The site on this putative bacterial acyl carrier protein poses a mixed chemical problem: an antibody must cover exposed nonpolar side chains on a helix while accommodating the charged, mostly acidic, residues around them. All structures and binding changes described here are computed predictions, not laboratory measurements.

Target: MNAKSQPPVRETILRVLSDVVPNADTQAIKPDISFHDQIELDSIDFLRLMMSLEKELGVTIFDFDYPKLSTLKGCENYLTERATTAA

Starting antibody Fv, numbered sequentially along each chain: VH: QVQLVQSGAEVKKPGSSVKVSCKASGGTDDNYVISWVRQAPGQGLEYLGYIALSKSFTNYNEKFKGRVTITADKSTSTAYMELSSLRSEDTAVYYCARRDIRGIADGYAMDVWGQGTMVTVSS VL: DVVMTQSPLSLPVTLGQPASISCRSSQSVLRSNGDTYLNWFQQRPGQSPRRLIYKMSNRASGVPDRFSGSGSGTDFTLKISRVEAEDVGVYYCMQSRHFPYTFGQGTKLEIK

Here is the predicted structure of the unmutated complex.
């Protein structure tokens, strides 16, 4: 990892997503488009994604904030903010 | 050794509400959702919705949205289903059932069912 | 909603003979990883449903090997190779691919 850059949270999100939704082409995900509209992800898969991200990153994702995490960019923004605040 | 134990039978008048409880014994909370399914007398099964106990994350069958409320108390491992504005056609056995969500190996199929709660709606 | 259609709705079977129950979905329940989200449940008289088969062909723990599931596309089959008295009950298919999850109408298996 670069000495002064933050860990690339996007890499973690995409890795966890590939574990939750096998065979999703995570390299083709457009950051501003809802996961639901571009990959085979149902509401249970989304829940599993949220729970796995909490575990991997050691952060709390509040269930009322889940709509904010429907996109890759939304996940990055939310998780970066939460990790900074928790530190 | 997970068991789901539901509250007892209810007799209700039309227009009232019923709240059925489902207690999970055996300590499963973060890796499961509790689903609610009903069965009218002599008829098939109908899915109402689910809740993840640890997150209060819910999803409802649109047919029942606005009348059904599914809640949970994580400290007691108990899920609740409340159905409002009861009609005679809501007479059914209401089941809770557990779905393991730790992976996709089981295809999210329900694996443990409660004993059922008979709800009778009559004048 | 995905409509699940079972046939027959009533299935009288002679003890020891095979039984076959069909289930058809109104749309695919296949996930892109190759898994088919079609499940079978048994409900014995006076009891809660019990999982028999998940993901089309996998027997749940404790289910005898005389039960098997198969299918492809939108057409699925539950087979019982030799019906026993304890198999009396209603059998439901259920799809778990598309919310809301939906059940077939049920097939009542009886010993004639």
């Amino acid at each position: 990892m670069n000495a002064k850059s933050q860990p690339p949270v996007r890499e973690t999100i995409l890795r966890v997503l590939s574990d939750v939704v096998p065979n999703a082409d995570t390299q083709a995900i457009k950051p501003d488009i809802s996961f639901h509209d571009q990959i085979e992800l149902d509401s249970i898969d989304f829940l599993r994604l949220m729970m796995s991200l909490e575990k991997e990153l050691g952060v709390t994702i509040f269930d009322f904030d889940y709509p904010k995490l429907s996109t890759l960019k939304g996940c990055e923004n939310y998780l970066t903010e939460r990790a900074t605040t928790a530190a | 050794q997970v068991q789901l134990v539901q509250s007892g039978a209810e007799v209700k008048k039309p227009g009232s509400s019923v709240k059925v409880s489902c207690k999970a014994s055996g300590g499963t909370d973060d890796n499961y959702v509790i689903s609610w399914v009903r069965q009218a007398p002599g008829q098939g099964l109908e899915y109402l919705g689910y809740i993840a106990l640890s997150k209060s994350f819910t999803n409802y069958n649109e047919k029942f949205k606005g009348r059904v409320t599914i809640t949970a108390d994580k400290s007691t491992s108990t899920a609740y289903m409340e159905l409002s504005s009861l009609r005679s056609e809501d007479t059914a056995v209401y089941y809770c059932a557990r779905r393991d969500i730790r992976g996709i190996a089981d295809g999210y199929a329900m694996d443990v069912w409660g004993q059922g709660t008979m709800v009778t709606v009559s004048s | 909603d995905v409509v699940m259609t079972q046939s027959p709705l009533s299935l009288p079977v002679t003890l020891g003979q095979p039984a076959s129950i069909s289930c058809r979905s109104s749309q695919s329940v296949l996930r892109s990883n190759g898994d088919t989200y079609l499940n079978w449940f048994q409900q014995r008289p006076g009891q809660s449903p019990r999982r028999l088969i998940y993901k089309m062909s996998n027997r749940a723990s404790g289910v005898p090997d005389r039960f098997s599931g198969s299918g492809s596309g939108t057409d699925f089959t539950l087979k019982i190779s030799r019906v026993e008295a304890e198999d009396v009950g209603v059998y439901y298919c259920m799809q778990s691919r598309h919310f809301p999850y939906t059940f077939g109408q049920g097939t009542k298996l009886e010993i004639k």

In the starting design, the first baseline, the heavy chain covers target Ile44, Leu47 and Arg48 and reaches Glu54, while the light chain meets Glu40 and Asp45.

## Step 1: Light-chain Arg97

Light-chain R97Y is expected to hurt. The arginine lies against target Glu40 and forms a salt bridge with it, which tyrosine cannot do. The variant cannot be placed reliably on the target, so blaming the lost charge is an inference.

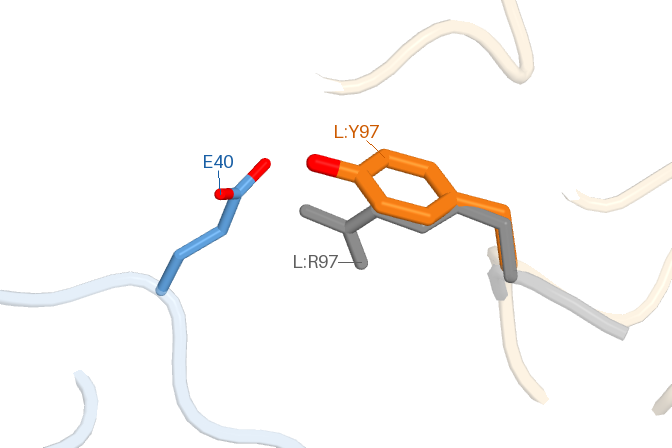
Light-chain R97Y is overlaid on the earlier pose beside target Glu40, with the old side chain gray, the new one orange and target residues blue. These views use one predicted model apiece and draw its polar contacts as dashes; a bond that most other predictions lack is treated as absent in the text.

## Step 2: Heavy-chain Arg99

With heavy-chain R99I, predicted affinity rises sharply. Both side chains touch target Ile44, but isoleucine does so without bringing a charge against hydrocarbon, which probably explains the gain. Light-chain Tyr101 also comes to rest against Ile44. This variant becomes the baseline.

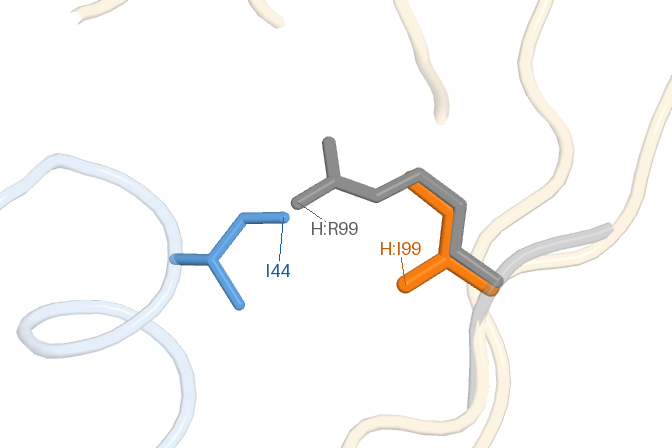
Heavy-chain R99I is shown with target Ile44.

## Step 3: Light-chain Ser96 and Arg97

Light-chain S96K+R97Y is a far poorer predicted binder. Tyr97 replaces the salt bridge to target Glu40 with a hydrogen bond, and Lys96 only grazes target Asp42 and Ile44. Heavy-chain Ile101 also loses its backbone hydrogen bond to target Arg48. The lost salt bridge echoes step 1, though either mutation may contribute.

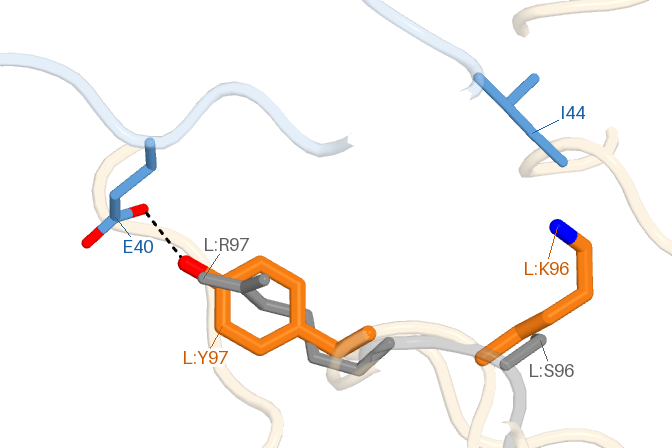
Light-chain S96K+R97Y is shown with target Glu40 and Ile44.

## Step 4: Light-chain Ser32

Light-chain S32K is predicted to be harmless but brings no gain, so the baseline stands. Lysine keeps the backbone hydrogen bond to target Glu40 and lies along that residue, giving up serine's side-chain bond to it and a backbone bond to target Asn23. Both appear dispensable.

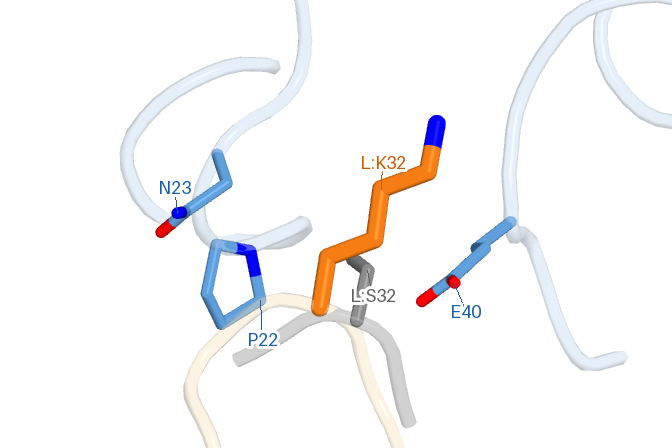
Light-chain S32K is shown with target Pro22, Asn23 and Glu40.

## Step 5: Light-chain Asn33

Light-chain N33S leaves predicted affinity about the same and is not kept. Either residue only skims target Pro22 and Asn23, so little seems to be at stake.

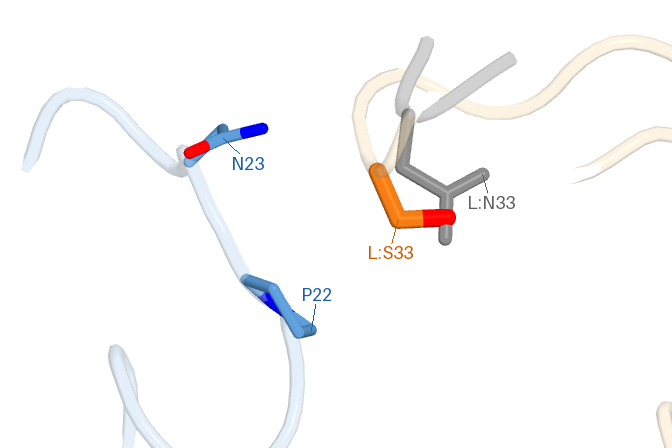
Light-chain N33S is shown with target Pro22 and Asn23.

## Step 6: Heavy-chain Lys55

Heavy-chain K55F is expected to hurt badly. The lysine forms a salt bridge with target Glu54 and a hydrogen bond to the backbone of target Ile61. A phenyl ring can supply neither, a likely cause, although the variant yields no dependable complex to inspect.

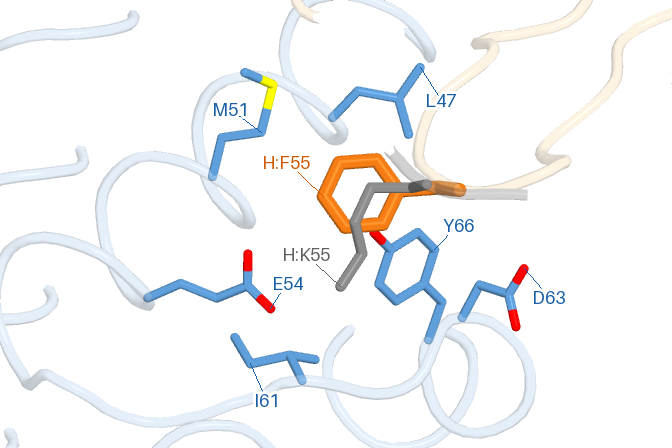
Heavy-chain K55F is shown among target residues including Glu54 and Ile61.

## Step 7: Heavy-chain Tyr50

Heavy-chain Y50L is level with the baseline by the score and is not adopted. Leucine loses the hydrogen bond to target Ser43 but still covers target Ile44, suggesting that nonpolar contact matters more here than the hydroxyl.

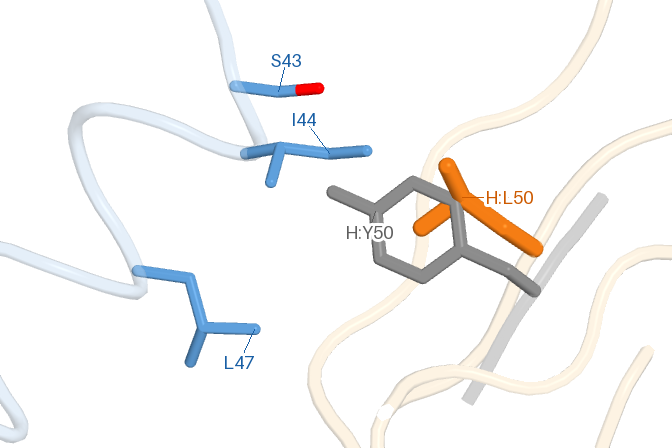
Heavy-chain Y50L is shown with target Ser43, Ile44 and Leu47.

## Step 8: Heavy-chain Ala52 and light-chain Asn33

For heavy-chain A52W + light-chain N33T, predicted affinity falls. Tryptophan extends alanine's contact with target Leu47 to Met51 and Tyr66, while the threonine stays peripheral. However, heavy-chain Ile101 loses target Leu47, and heavy-chain Ile104 loses target Pro22. The large ring may displace useful packing, but its effect is not isolated.

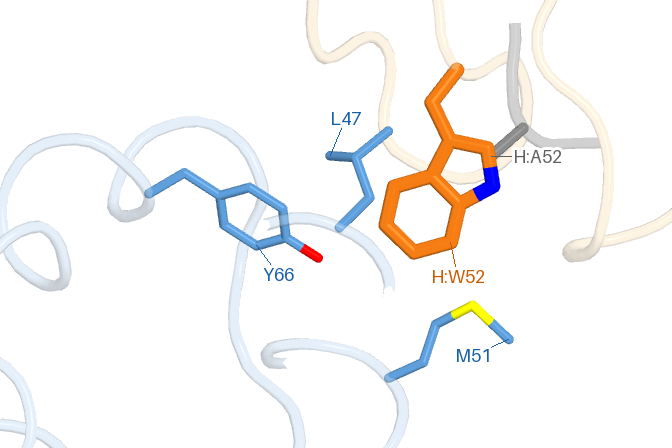
Heavy-chain A52W is shown with target Leu47, Met51 and Tyr66.

## Step 9: Heavy-chain Tyr50 and light-chain Arg31

Heavy-chain Y50V + light-chain R31H is far inferior by the score. Histidine makes only glancing contacts where arginine forms salt bridges with target Glu40 and Asp45. Valine, shorter than the tolerated leucine, holds neither Ser43 nor Ile44 of the target. Both losses plausibly count.

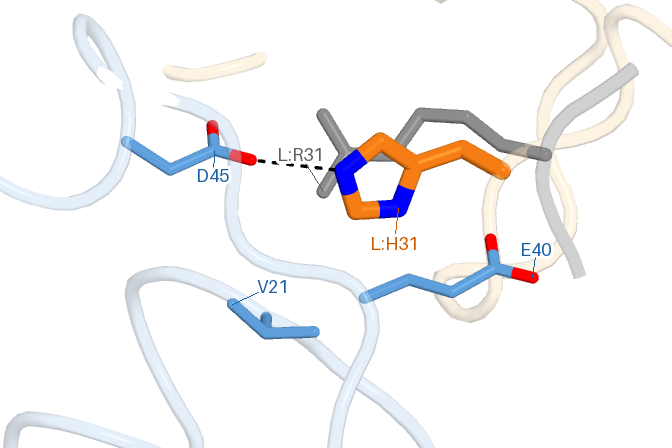
Light-chain R31H is shown with target Val21, Glu40 and Asp45.

## Step 10: Heavy-chain Lys55 and Tyr108

Heavy-chain K55A+Y108L is predicted to be very harmful, leaving the binding geometry uncertain. Alanine cannot make lysine's links to target Glu54 and Ile61. Tyr108 rests against target Ile44 and Arg48 and hydrogen-bonds to Asp45 and Arg48, bonds that leucine's side chain cannot offer. The two costs cannot be separated.

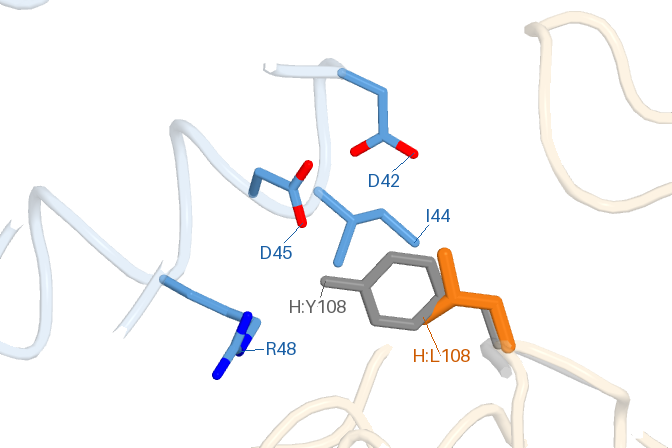
Heavy-chain Y108L is overlaid on the earlier pose with target Asp42, Ile44, Asp45 and Arg48.

## Step 11: Heavy-chain Tyr50

With heavy-chain Y50D, predicted affinity falls steeply, and no trustworthy arrangement emerges. Since leucine manages without tyrosine's bond to target Ser43, the likelier problem is a short, charged side chain facing nonpolar target Ile44.

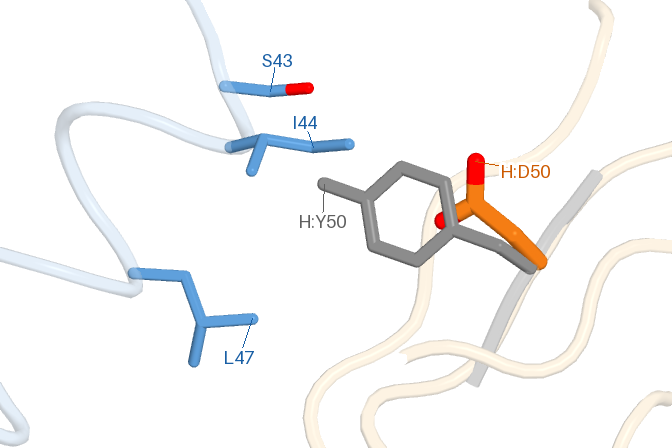
Heavy-chain Y50D is overlaid on the earlier pose with target Ser43, Ile44 and Leu47.

## Step 12: Heavy-chain Gly103

Heavy-chain G103L is a poorer predicted binder. Glycine brushes target Arg48, whereas leucine finds no lasting partner. Heavy-chain Ile104 shifts from target Pro22 to Arg48, and heavy-chain Tyr50 loses its bond to target Ser43, hinting that leucine disturbs how the loop sits.

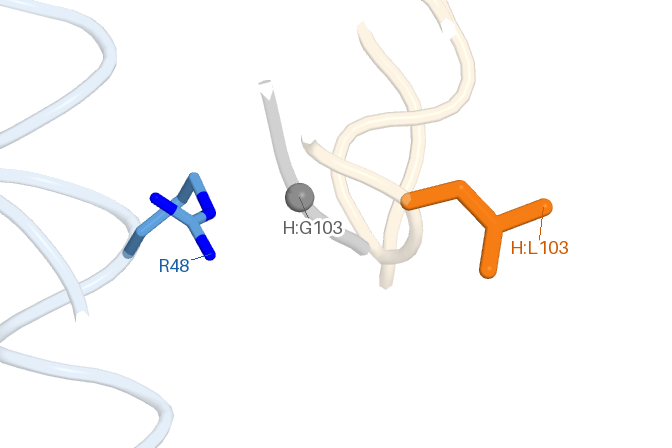
Heavy-chain G103L is shown with target Arg48.

## Step 13: Light-chain Ser32

Light-chain S32V is expected neither to help nor to hurt, and serine stays. Valine retains the backbone hydrogen bonds to target Asn23 and Glu40 and leans against both residues. As with lysine, the hydroxyl seems not to be missed.

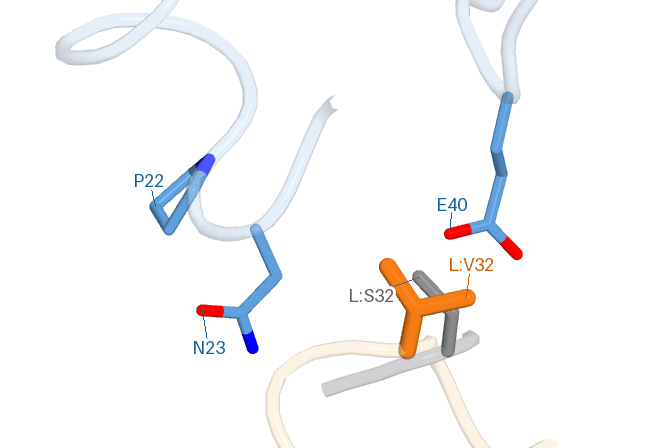
Light-chain S32V is shown with target Pro22, Asn23 and Glu40.

## Step 14: Heavy-chain Tyr108 and light-chain Ser57

Heavy-chain Y108G + light-chain S57P is inferior by the score. Glycine gives up tyrosine's contacts with target Ile44, Asp45 and Arg48, and heavy-chain Tyr50 and Asn59 lose their bonds to target Ser43. Light-chain position 57 does not engage the target in either form, so the missing ring is the likelier cause, though proline could act indirectly.

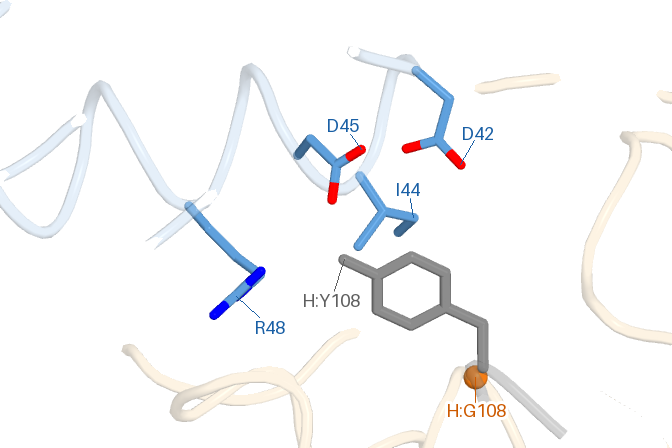
Heavy-chain Y108G is shown with target Asp42, Ile44, Asp45 and Arg48.

## Step 15: Heavy-chain Lys55

Heavy-chain K55Y is a much poorer predicted binder, with no reliable placement. Tyrosine can donate a hydrogen bond but cannot replace the salt bridge to target Glu54, which points to a need for positive charge.

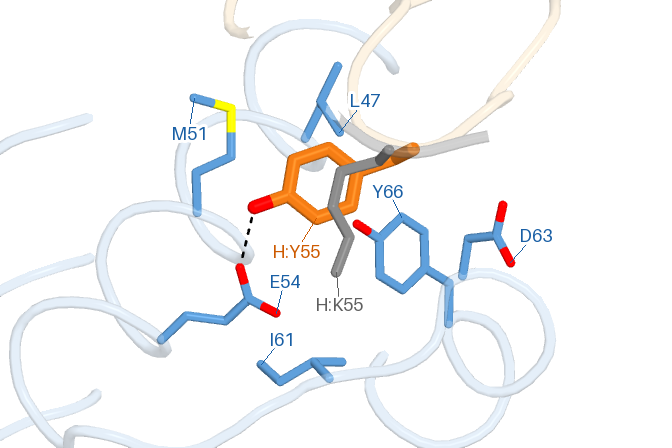
Heavy-chain K55Y is shown among target residues including Glu54 and Ile61.

## Step 16: Heavy-chain Lys55

Heavy-chain K55D is predicted to be severely harmful. The geometry is again unresolved, but aspartate would presumably turn attraction to target Glu54 into repulsion. Neutral replacements also fare badly, so losing lysine may be explanation enough.

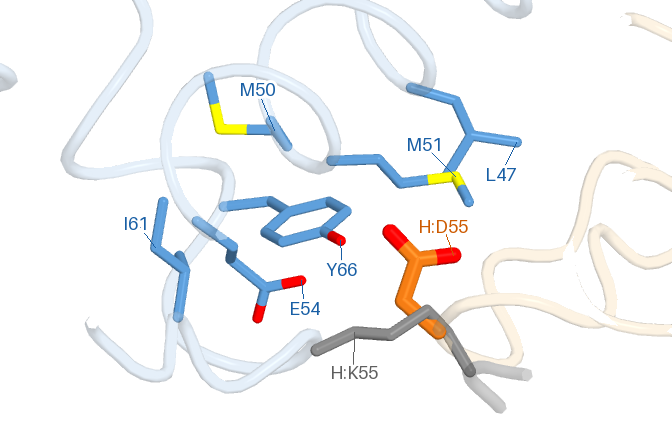
Heavy-chain K55D is overlaid on the earlier pose among target residues including Glu54 and Ile61.

## Step 17: Heavy-chain Gly103 and light-chain Phe99

Heavy-chain G103T + light-chain F99E is expected to help greatly and becomes the baseline. Phenylalanine has no persistent target contact, whereas glutamate lies against target Asp42 and Ser43 and hydrogen-bonds to both the backbone and side chain of Ser43. These bonds may outweigh the like charge of Asp42, which gains a salt bridge with light-chain Arg31.

Heavy-chain Asn59 trades its bond to target Ser43 for simple contact, heavy-chain Asp30 reaches target Met51, and light-chain Tyr101 leaves target Ile44. The threonine, like glycine, only brushes target Arg48. The contacts point toward glutamate, but neither mutation is tested alone.

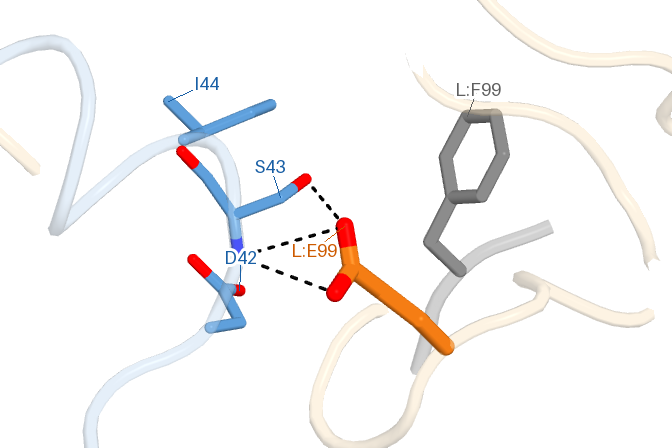
Light-chain F99E is shown with target Asp42, Ser43 and Ile44.

## What the target asks of a binder

The best design carries heavy-chain R99I+G103T and light-chain F99E, and is a far better predicted binder than the start.

Its sequence: VH: QVQLVQSGAEVKKPGSSVKVSCKASGGTDDNYVISWVRQAPGQGLEYLGYIALSKSFTNYNEKFKGRVTITADKSTSTAYMELSSLRSEDTAVYYCARIDIRTIADGYAMDVWGQGTMVTVSS VL: DVVMTQSPLSLPVTLGQPASISCRSSQSVLRSNGDTYLNWFQQRPGQSPRRLIYKMSNRASGVPDRFSGSGSGTDFTLKISRVEAEDVGVYYCMQSRHEPYTFGQGTKLEIK

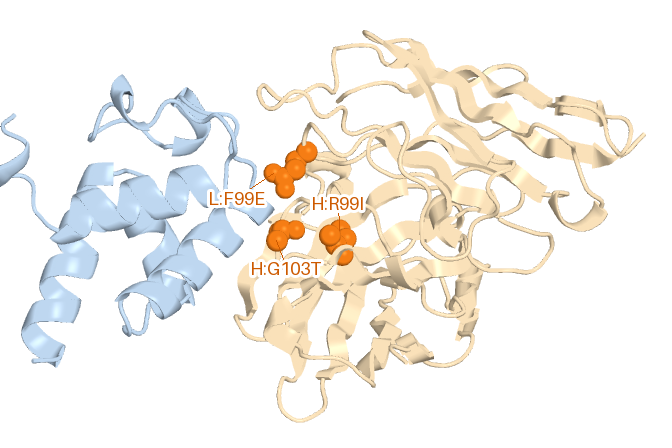
The final complex is shown with the target pale blue, the binder pale orange and side chains that differ from the start as orange spheres.

The predictions favor nonpolar cover for target Ile44 and Leu47. The heavy chain supplies it through Ile99, tyrosine or leucine at position 50, a small Ala52, and the unvaried Phe57 and Ile101. Heavy-chain Tyr108 combines that cover with hydrogen bonds to target Asp45 and Arg48.

Around this center, they favor positive partners for the target's acids: heavy-chain Lys55 for Glu54, light-chain Arg97 for Glu40 and, less certainly, light-chain Arg31 for Asp42 and Asp45. Light-chain Glu99, accepting hydrogen bonds from target Ser43, is favored in company with heavy-chain Thr103. Light-chain positions 32 and 33 tolerate the single mutations tried.

The changes to avoid are removing those salt bridges, placing charge against target Ile44 from heavy-chain position 50 or 99, putting leucine at heavy-chain 103 and, probably, enlarging heavy-chain Ala52 or shrinking heavy-chain Tyr108.